Side-chain swaps in a nanobody against a sigma factor

The target is an RNA polymerase sigma factor from a Saprospiraceae bacterium.

Target sequence: MEEADIIKGCLSGNQKAYKALVDTYSAYLFAICKRYVIENTLAQDCLQESLIQIINKIHLYEERGKFKSWMGSVTVKKCLDILRKEKRHISAELDKVKEPMNDELISLKLEKEDVMRFLETIPSQYRIAVNMFLVEGYSHKEIGNYLGITESSSRSLVSRARKMVAEAFDNESMKISFLKRNIEDSKLKIIRS

Starting nanobody, numbered sequentially along the chain: QVQLQESGGGLVQAGGSLRLSCAASGSISSFSNIGWYRQAPGKLRELVAAIRKDGSTTYADSVKGRFTISRDNAKNTVYLQMNSLKAEDTAVYYCNAMNLSGGQFNVYWGQGTQVTVSS

In silico complex, binder last:
């Protein structure tokens, strides 16, 4: 069943369309849940709540060709709501250390796959902020609104989280660096850019 | 395979009350979420109230303080007590149940019951 048929059927309450929605997108949505919530049982709760919310809000979906990312946005918001109910996992103390000056440069140095691989190695409040900014594309204003913190605090969380991910990637890279440095794609990237 | 049957709809004056019932053909304690949606003419279906397996409840902002969802697991029935009804509450009300079974997320709907609130 094509995406357009799934959307139309869900809007009309069609059972085959709901089944197709779940069959087509559950793995994608669950992967989003796991980036925020590492524990499997809570991540499955997030998925269920997200599917319920997607069905409830599908009439608000307006942009053609963006259904998958729209569902992802609904899923992230639901994960954040559930995390709040689990008592302030997203609360953060700001460090005295100044924010790195190269936020855009850090984003350019780390691919989304690198961030995803190391997300389980950082504390939950930093994992949430870096996911929202680097992976989902939320602004610091939006992150601040969802987390109940200032835009400035969101910048600090993301900056610190980027550093933690970069350090984790470098440590992993030291163990397997000879394989990654010899890969043709790394050489091609340097030559062509 | 689960069937849901709504009852208790009808015509009521503004400020009045109705109680909707949703009888399930199987155990309701197995559902992750069960509740009520409504659809007014020319509108899309929207959540009214839901009760989760752990007993926690969710309400649409438009009905908070006026509507109460409850369940009776022994009777396999979910109730929606609707007080202080407004014209804006006029809709077809659908019972809905959701669970994860056999690695699949299943969604079940009743046939709906009409609620009409006269001014």
């Amino acid at each position: 069943m094509e995406e357009a048929d799934i959307i139309k059927g869900c809007l009309s309450g069609n059972q085959k369309a709901y089944k197709a929605l779940v069959d087509t997108y559950s793995a994608y949505l669950f992967a989003i849940c796991k980036r925020y919530v590492i524990e499997n049982t809570l991540a499955q709760d997030c998925l269920q709540e997200s599917l319920i919310q997607i069905i409830n809000k599908i009439h608000l979906y307006e942009e053609r060709g963006k259904f998958k990312s729209w569902m992802g946005s609904v899923t992230v918001k639901k994960c954040l709501d559930i995390l709040r109910k689990e008592k302030r996992h997203i609360s953060a103390e700001l460090d005295k250390v100044k924010e790195p000056m190269n936020d855009e440069l850090i984003s350019l140095k780390l691919e989304k796959e690198d961030v995803m691989r190391f997300l389980e190695t950082i504390p939950s409040q930093y994992r949430i902020a870096v996911n929202m900014f680097l992976v989902e594309g939320y602004s610091h204003k939006e992150i601040g609104n969802y987390l109940g913190i200032t835009e400035s605090s969101s910048r600090s969380l993301v900056s610190r989280a980027r550093k933690m991910v970069a350090e984790a990637f470098d440590n992993e890279s030291m163990k397997i660096s000879f394989l990654k440095r010899n890969i043709e794609d790394s050489k091609l990237k340097i030559i062509r850019s | 395979q689960v069937q849901l049957q709504e009852s208790g709809g009808g015509l009521v004056q503004a400020g009045g009350s109705l109680r909707l019932s949703c009888a399930a053909s199987g155990s309701i304690s197995s559902f992750s979420n069960i509740g009520w949606y409504r659809q007014a003419p020319g509108k899309l279906r929207e959540l009214v109230a839901a009760i989760r397996k752990d007993g926690s409840t969710t309400y649409a902002d438009s009905v908070k303080g006026r509507f109460t969802i409850s369940r009776d697991n022994a009777k396999n029935t979910v109730y929606l007590q609707m007080n202080s009804l407004k014209a804006e509450d006029t809709a077809v009300y659908y019972c809905n149940a959701m669970n994860l079974s056999g690695g699949q997320f299943n969604v079940y709907w009743g046939q709906g019951t009409q609620v009409t609130v006269s001014s």

Every structure and outcome here is inferred from computational prediction, and none is measured.

We begin with Val107Ala. The binder's Val107, in CDR3, rests against target Tyr18 and makes a backbone hydrogen bond to target Gln15. Should this swap go forward? No, it is predicted to undermine binding, so the starting design remains our reference, the best so far. The variant has no reliable placement, but alanine is plausibly too small to cover the tyrosine ring.

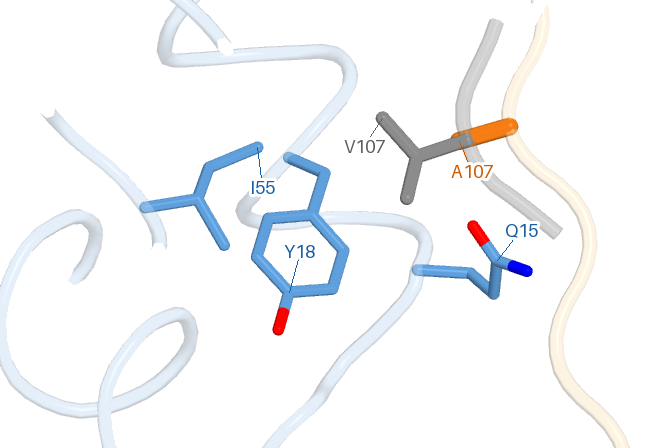
Val107Ala near target Gln15, Tyr18 and Ile55, with the old side chain gray, the new one orange and target residues blue. The close-ups each come from a single predicted structure, whose polar contacts are dashed; only those that persist from model to model count as bonds in the text.

Next, Ser32Asn in CDR1 comes with Thr58Lys in CDR2. The serine hydrogen-bonds to target Gln48, while the threonine has no steady partner. Is the pair at least as good as the reference? It matches it in predicted binding, but a tie is not carried forward. In a different pose, Asn32 hydrogen-bonds to target Gln44 and Lys58 forms a salt bridge with target Glu49, apparently an even trade.

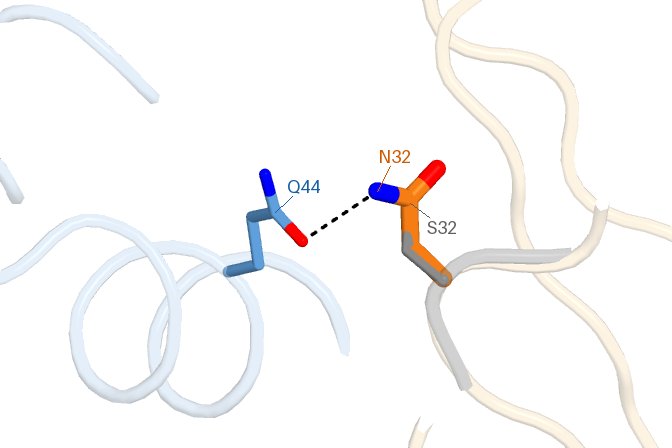
Ser32Asn beside target Gln44, with the old binder laid onto the new pose.

Now take Asn99Ser with Phe105Tyr, both in CDR3. The asparagine only grazes target Gln48, whereas the phenylalanine lies on target Val22, Leu51 and Ile52. Is this variant worse than the reference? Yes, its predicted binding is weaker. There is no trustworthy pose to inspect, and this round alone cannot separate the two swaps.

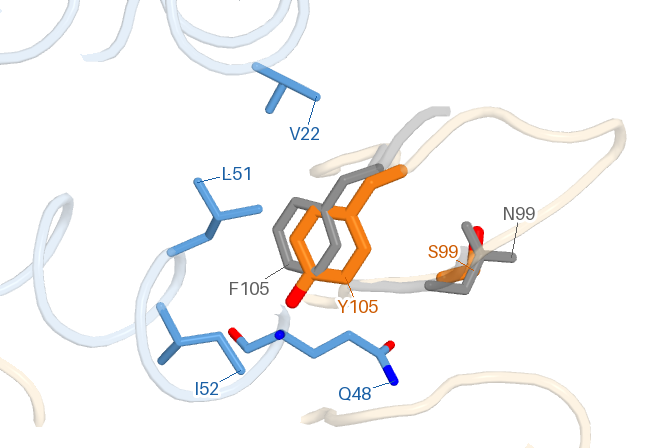
Asn99Ser and Phe105Tyr laid onto the earlier pose, near target Val22, Gln48, Leu51 and Ile52.

Ser32Tyr puts a large ring in place of the serine that bonds to target Gln48. Should we adopt it? No, it is expected to weaken binding. No dependable pose emerges, though a rigid ring may be hard to fit against this polar stretch of target helix.

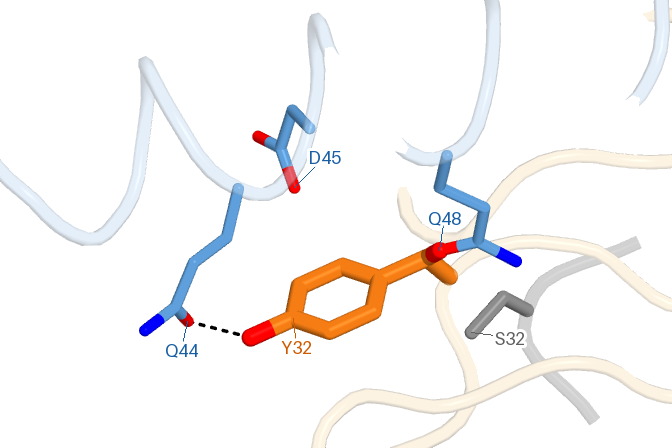
Ser32Tyr with target Gln44, Asp45 and Gln48.

Phe105Tyr alone adds a hydroxyl to the ring lying on target Val22, Leu51 and Ile52. Does it clear the bar set by the reference? It draws level in the prediction, and the reference stands. Of those contacts Tyr105 keeps only Val22, but binder Leu100 picks up target Ile52, perhaps compensating. The earlier pair's loss therefore seems to come from Asn99Ser or from the combination.

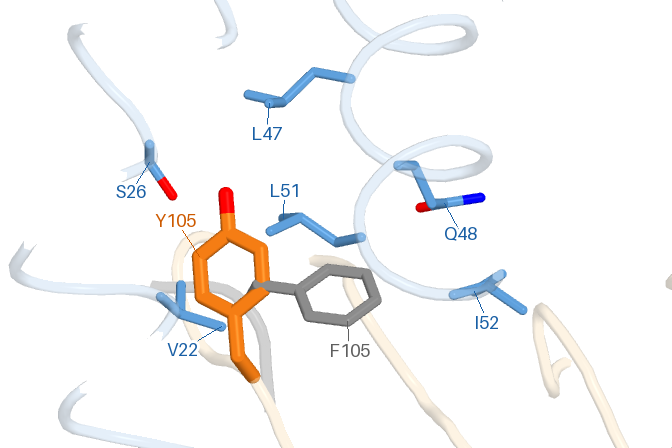
Phe105Tyr among target Val22, Leu51, Ile52 and their neighbors.

Val107Lys brings a positive charge to the position that meets target Gln15 and Tyr18. Is binding poorer for it? Yes, according to the prediction, and valine stays. With no credible pose, we can only suppose that a long, charged chain is a poor substitute for compact packing on the aromatic ring.

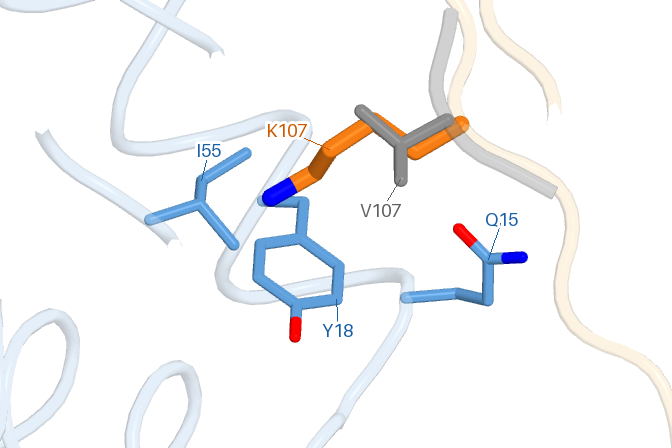
Val107Lys laid onto the earlier pose, beside target Gln15, Tyr18 and Ile55.

What about Ser32Lys, which replaces the short hydrogen-bonding partner of target Gln48 with a long, flexible one? Should it be kept? Yes, it is predicted to boost binding, and it becomes the reference. Lys32 preserves the bond to Gln48 and also leans on target Ile52. The likely advantage is that lysine offers both a polar tip and a hydrocarbon stem, suiting a spot where polar and nonpolar surfaces meet.

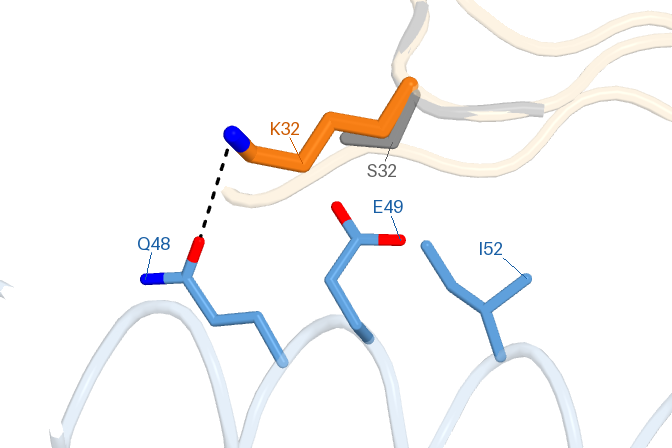
Ser32Lys near target Gln48, Glu49 and Ile52, with the old binder laid onto the new pose.

With Lys32 in place, Leu100Trp enlarges a CDR3 residue that sits against target Gln48. Does it measure up to the reference? Yes, it surpasses it in predicted binding and takes its place. Trp100 still touches Gln48 and extends to target Leu51, which binder Phe105 gives up. The broad indole probably covers more of this helix than leucine can.

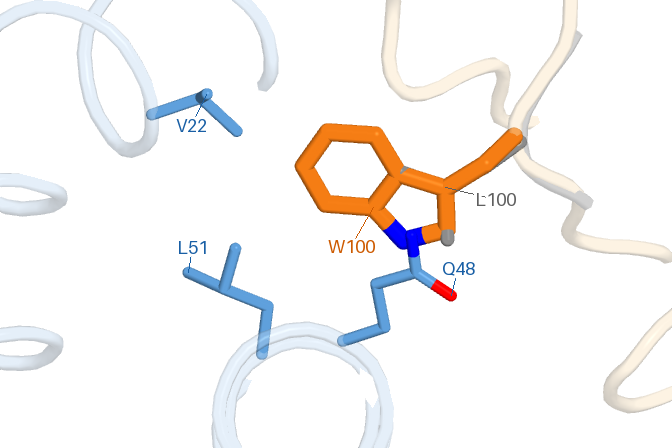
Leu100Trp with target Val22, Gln48 and Leu51.

Lys32Tyr exchanges the lysine, with its hydrogen bond to target Gln48 and its packing against Gln48 and Ile52, for an aromatic residue. Is this worse than the reference? Yes, predicted binding is far worse. The variant cannot be placed with confidence, but tyrosine has now lost to both serine and lysine here, suggesting that its shape is unsuitable.

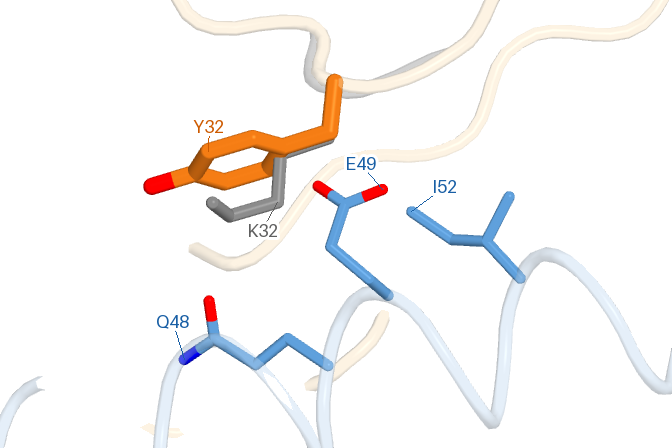
Lys32Tyr laid onto the earlier pose, near target Gln48, Glu49 and Ile52.

Lys32Asn shortens that same residue, and it arrives with Met98Ile in CDR3, where methionine contacts target Ile52 and Ile55. Should the pair go forward? No, it lowers predicted binding. Asn32 touches Ile52 but lacks the bond to target Gln48, and Ile98 only brushes Ile55. Other CDR3 residues gain packing, yet the binder's framework loses hydrogen bonds to target Asn56 and Tyr18 and a contact with Leu11. These losses may outweigh the gains, though neither swap can be singled out from this round.

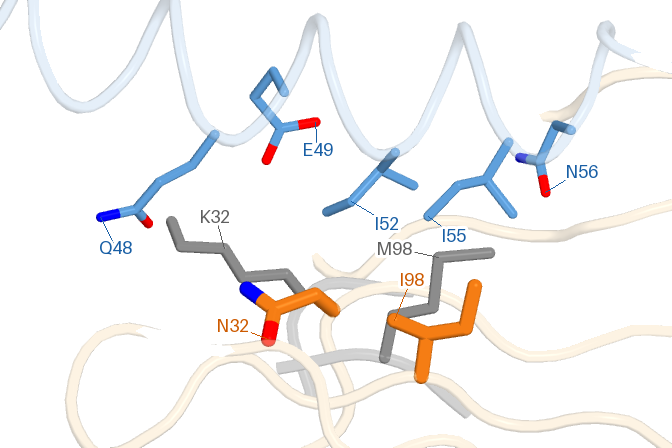
Lys32Asn and Met98Ile with target Gln48, Glu49, Ile52, Ile55 and Asn56.

Consider Arg52Tyr with Met98Ala. The binder's Arg52, in CDR2, hydrogen-bonds to target Gln53 and lies near the like charge of target Lys78, while Met98 covers target Ile52 and Ile55. Does this variant reach the bar? No, it is predicted to fall far short, and it has no convincing pose. Any relief of charge repulsion is presumably outweighed by losing arginine's polar contact, methionine's packing, or both.

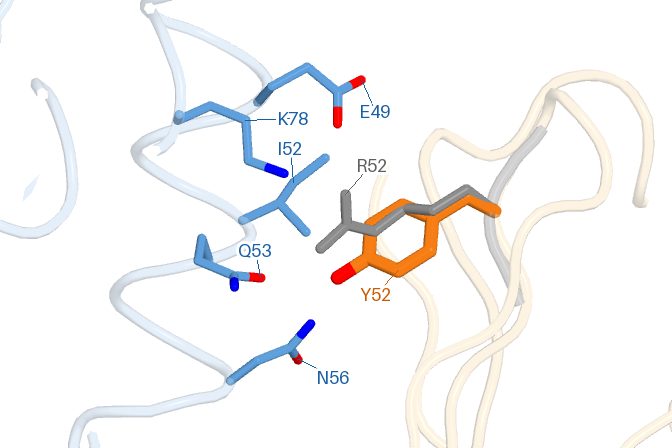
Arg52Tyr laid onto the earlier pose, near target Glu49, Gln53 and Lys78.

Trp100Ser and Tyr108His both alter CDR3. The tryptophan spans target Gln48 and Leu51, and the tyrosine scarcely reaches target Gln15. Is the result a weaker binder? Yes, by a large predicted margin. The pose shifts, Ser100 hydrogen-bonds to Gln48, and His108 finds no consistent partner. Losing the indole's broad surface is a likely cause, although the histidine may contribute.

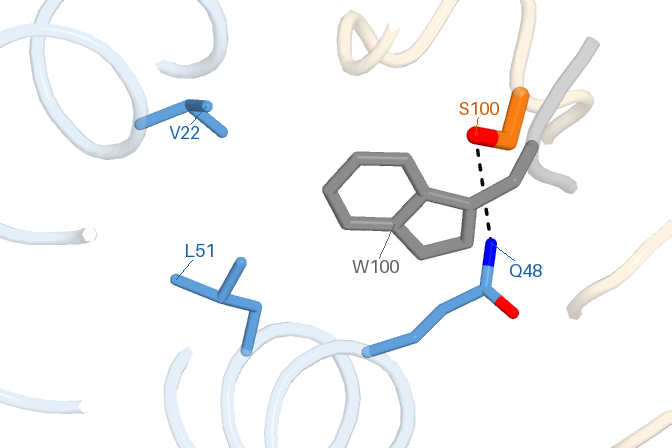
Trp100Ser beside target Val22, Gln48 and Leu51.

Met98Ile now comes alone, putting a branched side chain where methionine meets target Ile52 and Ile55. Should we take it? It is optional: predicted binding is about the same, and the reference stays. In a shifted pose, Ile98 contacts target Tyr18 and Ile52. Binder Lys32 gains a salt bridge to target Glu49, while binder Tyr37 moves its hydrogen bond from target Asn56 to Tyr18. Since isoleucine is tolerated, its earlier loss alongside Lys32Asn points toward the asparagine, at least in that pairing.

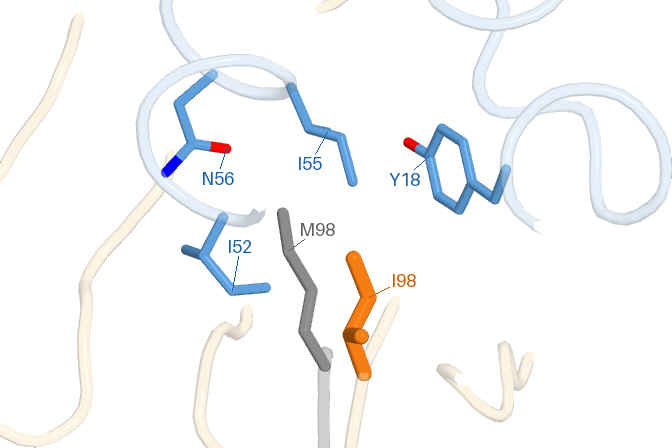
Met98Ile among target Tyr18, Ile52, Ile55 and Asn56.

Asn33Lys changes a CDR1 residue resting on target Ile52, and Val107Gln accompanies it at the contact with target Gln15 and Tyr18. Is this pair worse than the reference? No, it is computed to be equivalent, and it is not retained. The pose moves, Lys33 makes only glancing contacts, and binder Lys32 loses its bond to target Gln48. Gln107 stays against Tyr18 and hydrogen-bonds to Gln15 and the backbone of target Gly13, which may offset the losses.

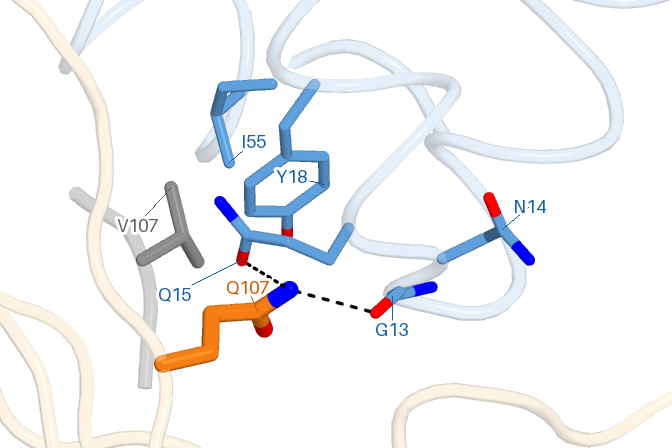
Val107Gln with target Gly13, Gln15 and Tyr18.

Val107Ile adds one carbon to the valine beside target Gln15 and Tyr18. Does it hold its own? Yes, it matches the reference in predicted binding, without displacing it. Ile107 lies against target Tyr18, Lys19 and Val22 in a shifted pose, but the backbone bond to Gln15 is gone. Binder Lys32 leaves target Ile52 and gains a salt bridge to target Asp45. The gains and losses seem to cancel.

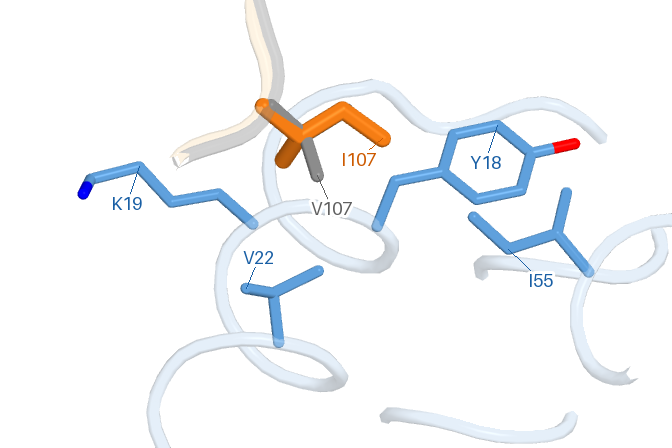
Val107Ile near target Tyr18, Lys19 and Val22, with the old binder laid onto the new pose.

Now Met98Ile is paired with Phe105Leu. Both old residues touch target Ile52 and Ile55, and the phenylalanine also reaches target Val22. Should these swaps go forward? Yes, together they are predicted to strengthen binding, giving a new reference. Ile98 sits on Ile52, and Leu105 fits against target Val22, Leu51 and Ile55. Binder Trp100 and Gln104 now reach Val22 too, and Gln104 hydrogen-bonds to target Asp23. The aliphatic pair may let CDR3 settle more snugly. Met98Ile alone makes little difference, so Phe105Leu seems to matter, but it is never tested by itself.

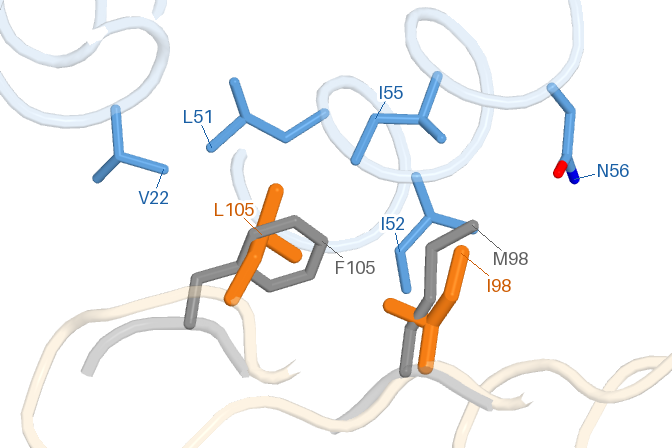
Met98Ile and Phe105Leu with target Val22, Leu51, Ile52, Ile55 and Asn56.

The best design overall carries Ser32Lys, Met98Ile, Leu100Trp and Phe105Leu. Its predicted binding is far better than that of the start, and its interface is modelled with moderate confidence.

Final sequence: QVQLQESGGGLVQAGGSLRLSCAASGSISSFKNIGWYRQAPGKLRELVAAIRKDGSTTYADSVKGRFTISRDNAKNTVYLQMNSLKAEDTAVYYCNAINWSGGQLNVYWGQGTQVTVSS

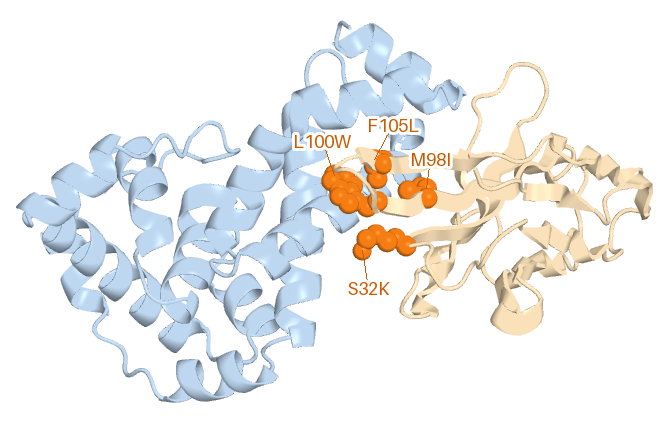
The final complex, with the target pale blue, the binder pale orange and side chains that differ from the start as orange spheres.

So what does this target want? The predictions favor hydrophobic CDR3 side chains over the helical patch formed by target Val22, Leu51, Ile52 and Ile55: a broad tryptophan at binder position 100, with isoleucine at 98 and leucine at 105 as a pair. At binder position 32 they favor lysine, which can bond to target Gln48 while touching Ile52. Binder position 107 suits a medium-sized, uncharged residue against target Tyr18. Around this core, the favored model has binder Arg52 and Asp54 forming salt bridges with target Glu49 and Lys85, and framework Tyr37 bonding to target Asn56, though none of these is tested alone.

The predictions argue against tyrosine at binder position 32, alanine or lysine at 107, and the paired swaps that strip bulk from 98 or 100. They also give little reward for new salt bridges that arrive with a changed pose and cost existing contacts.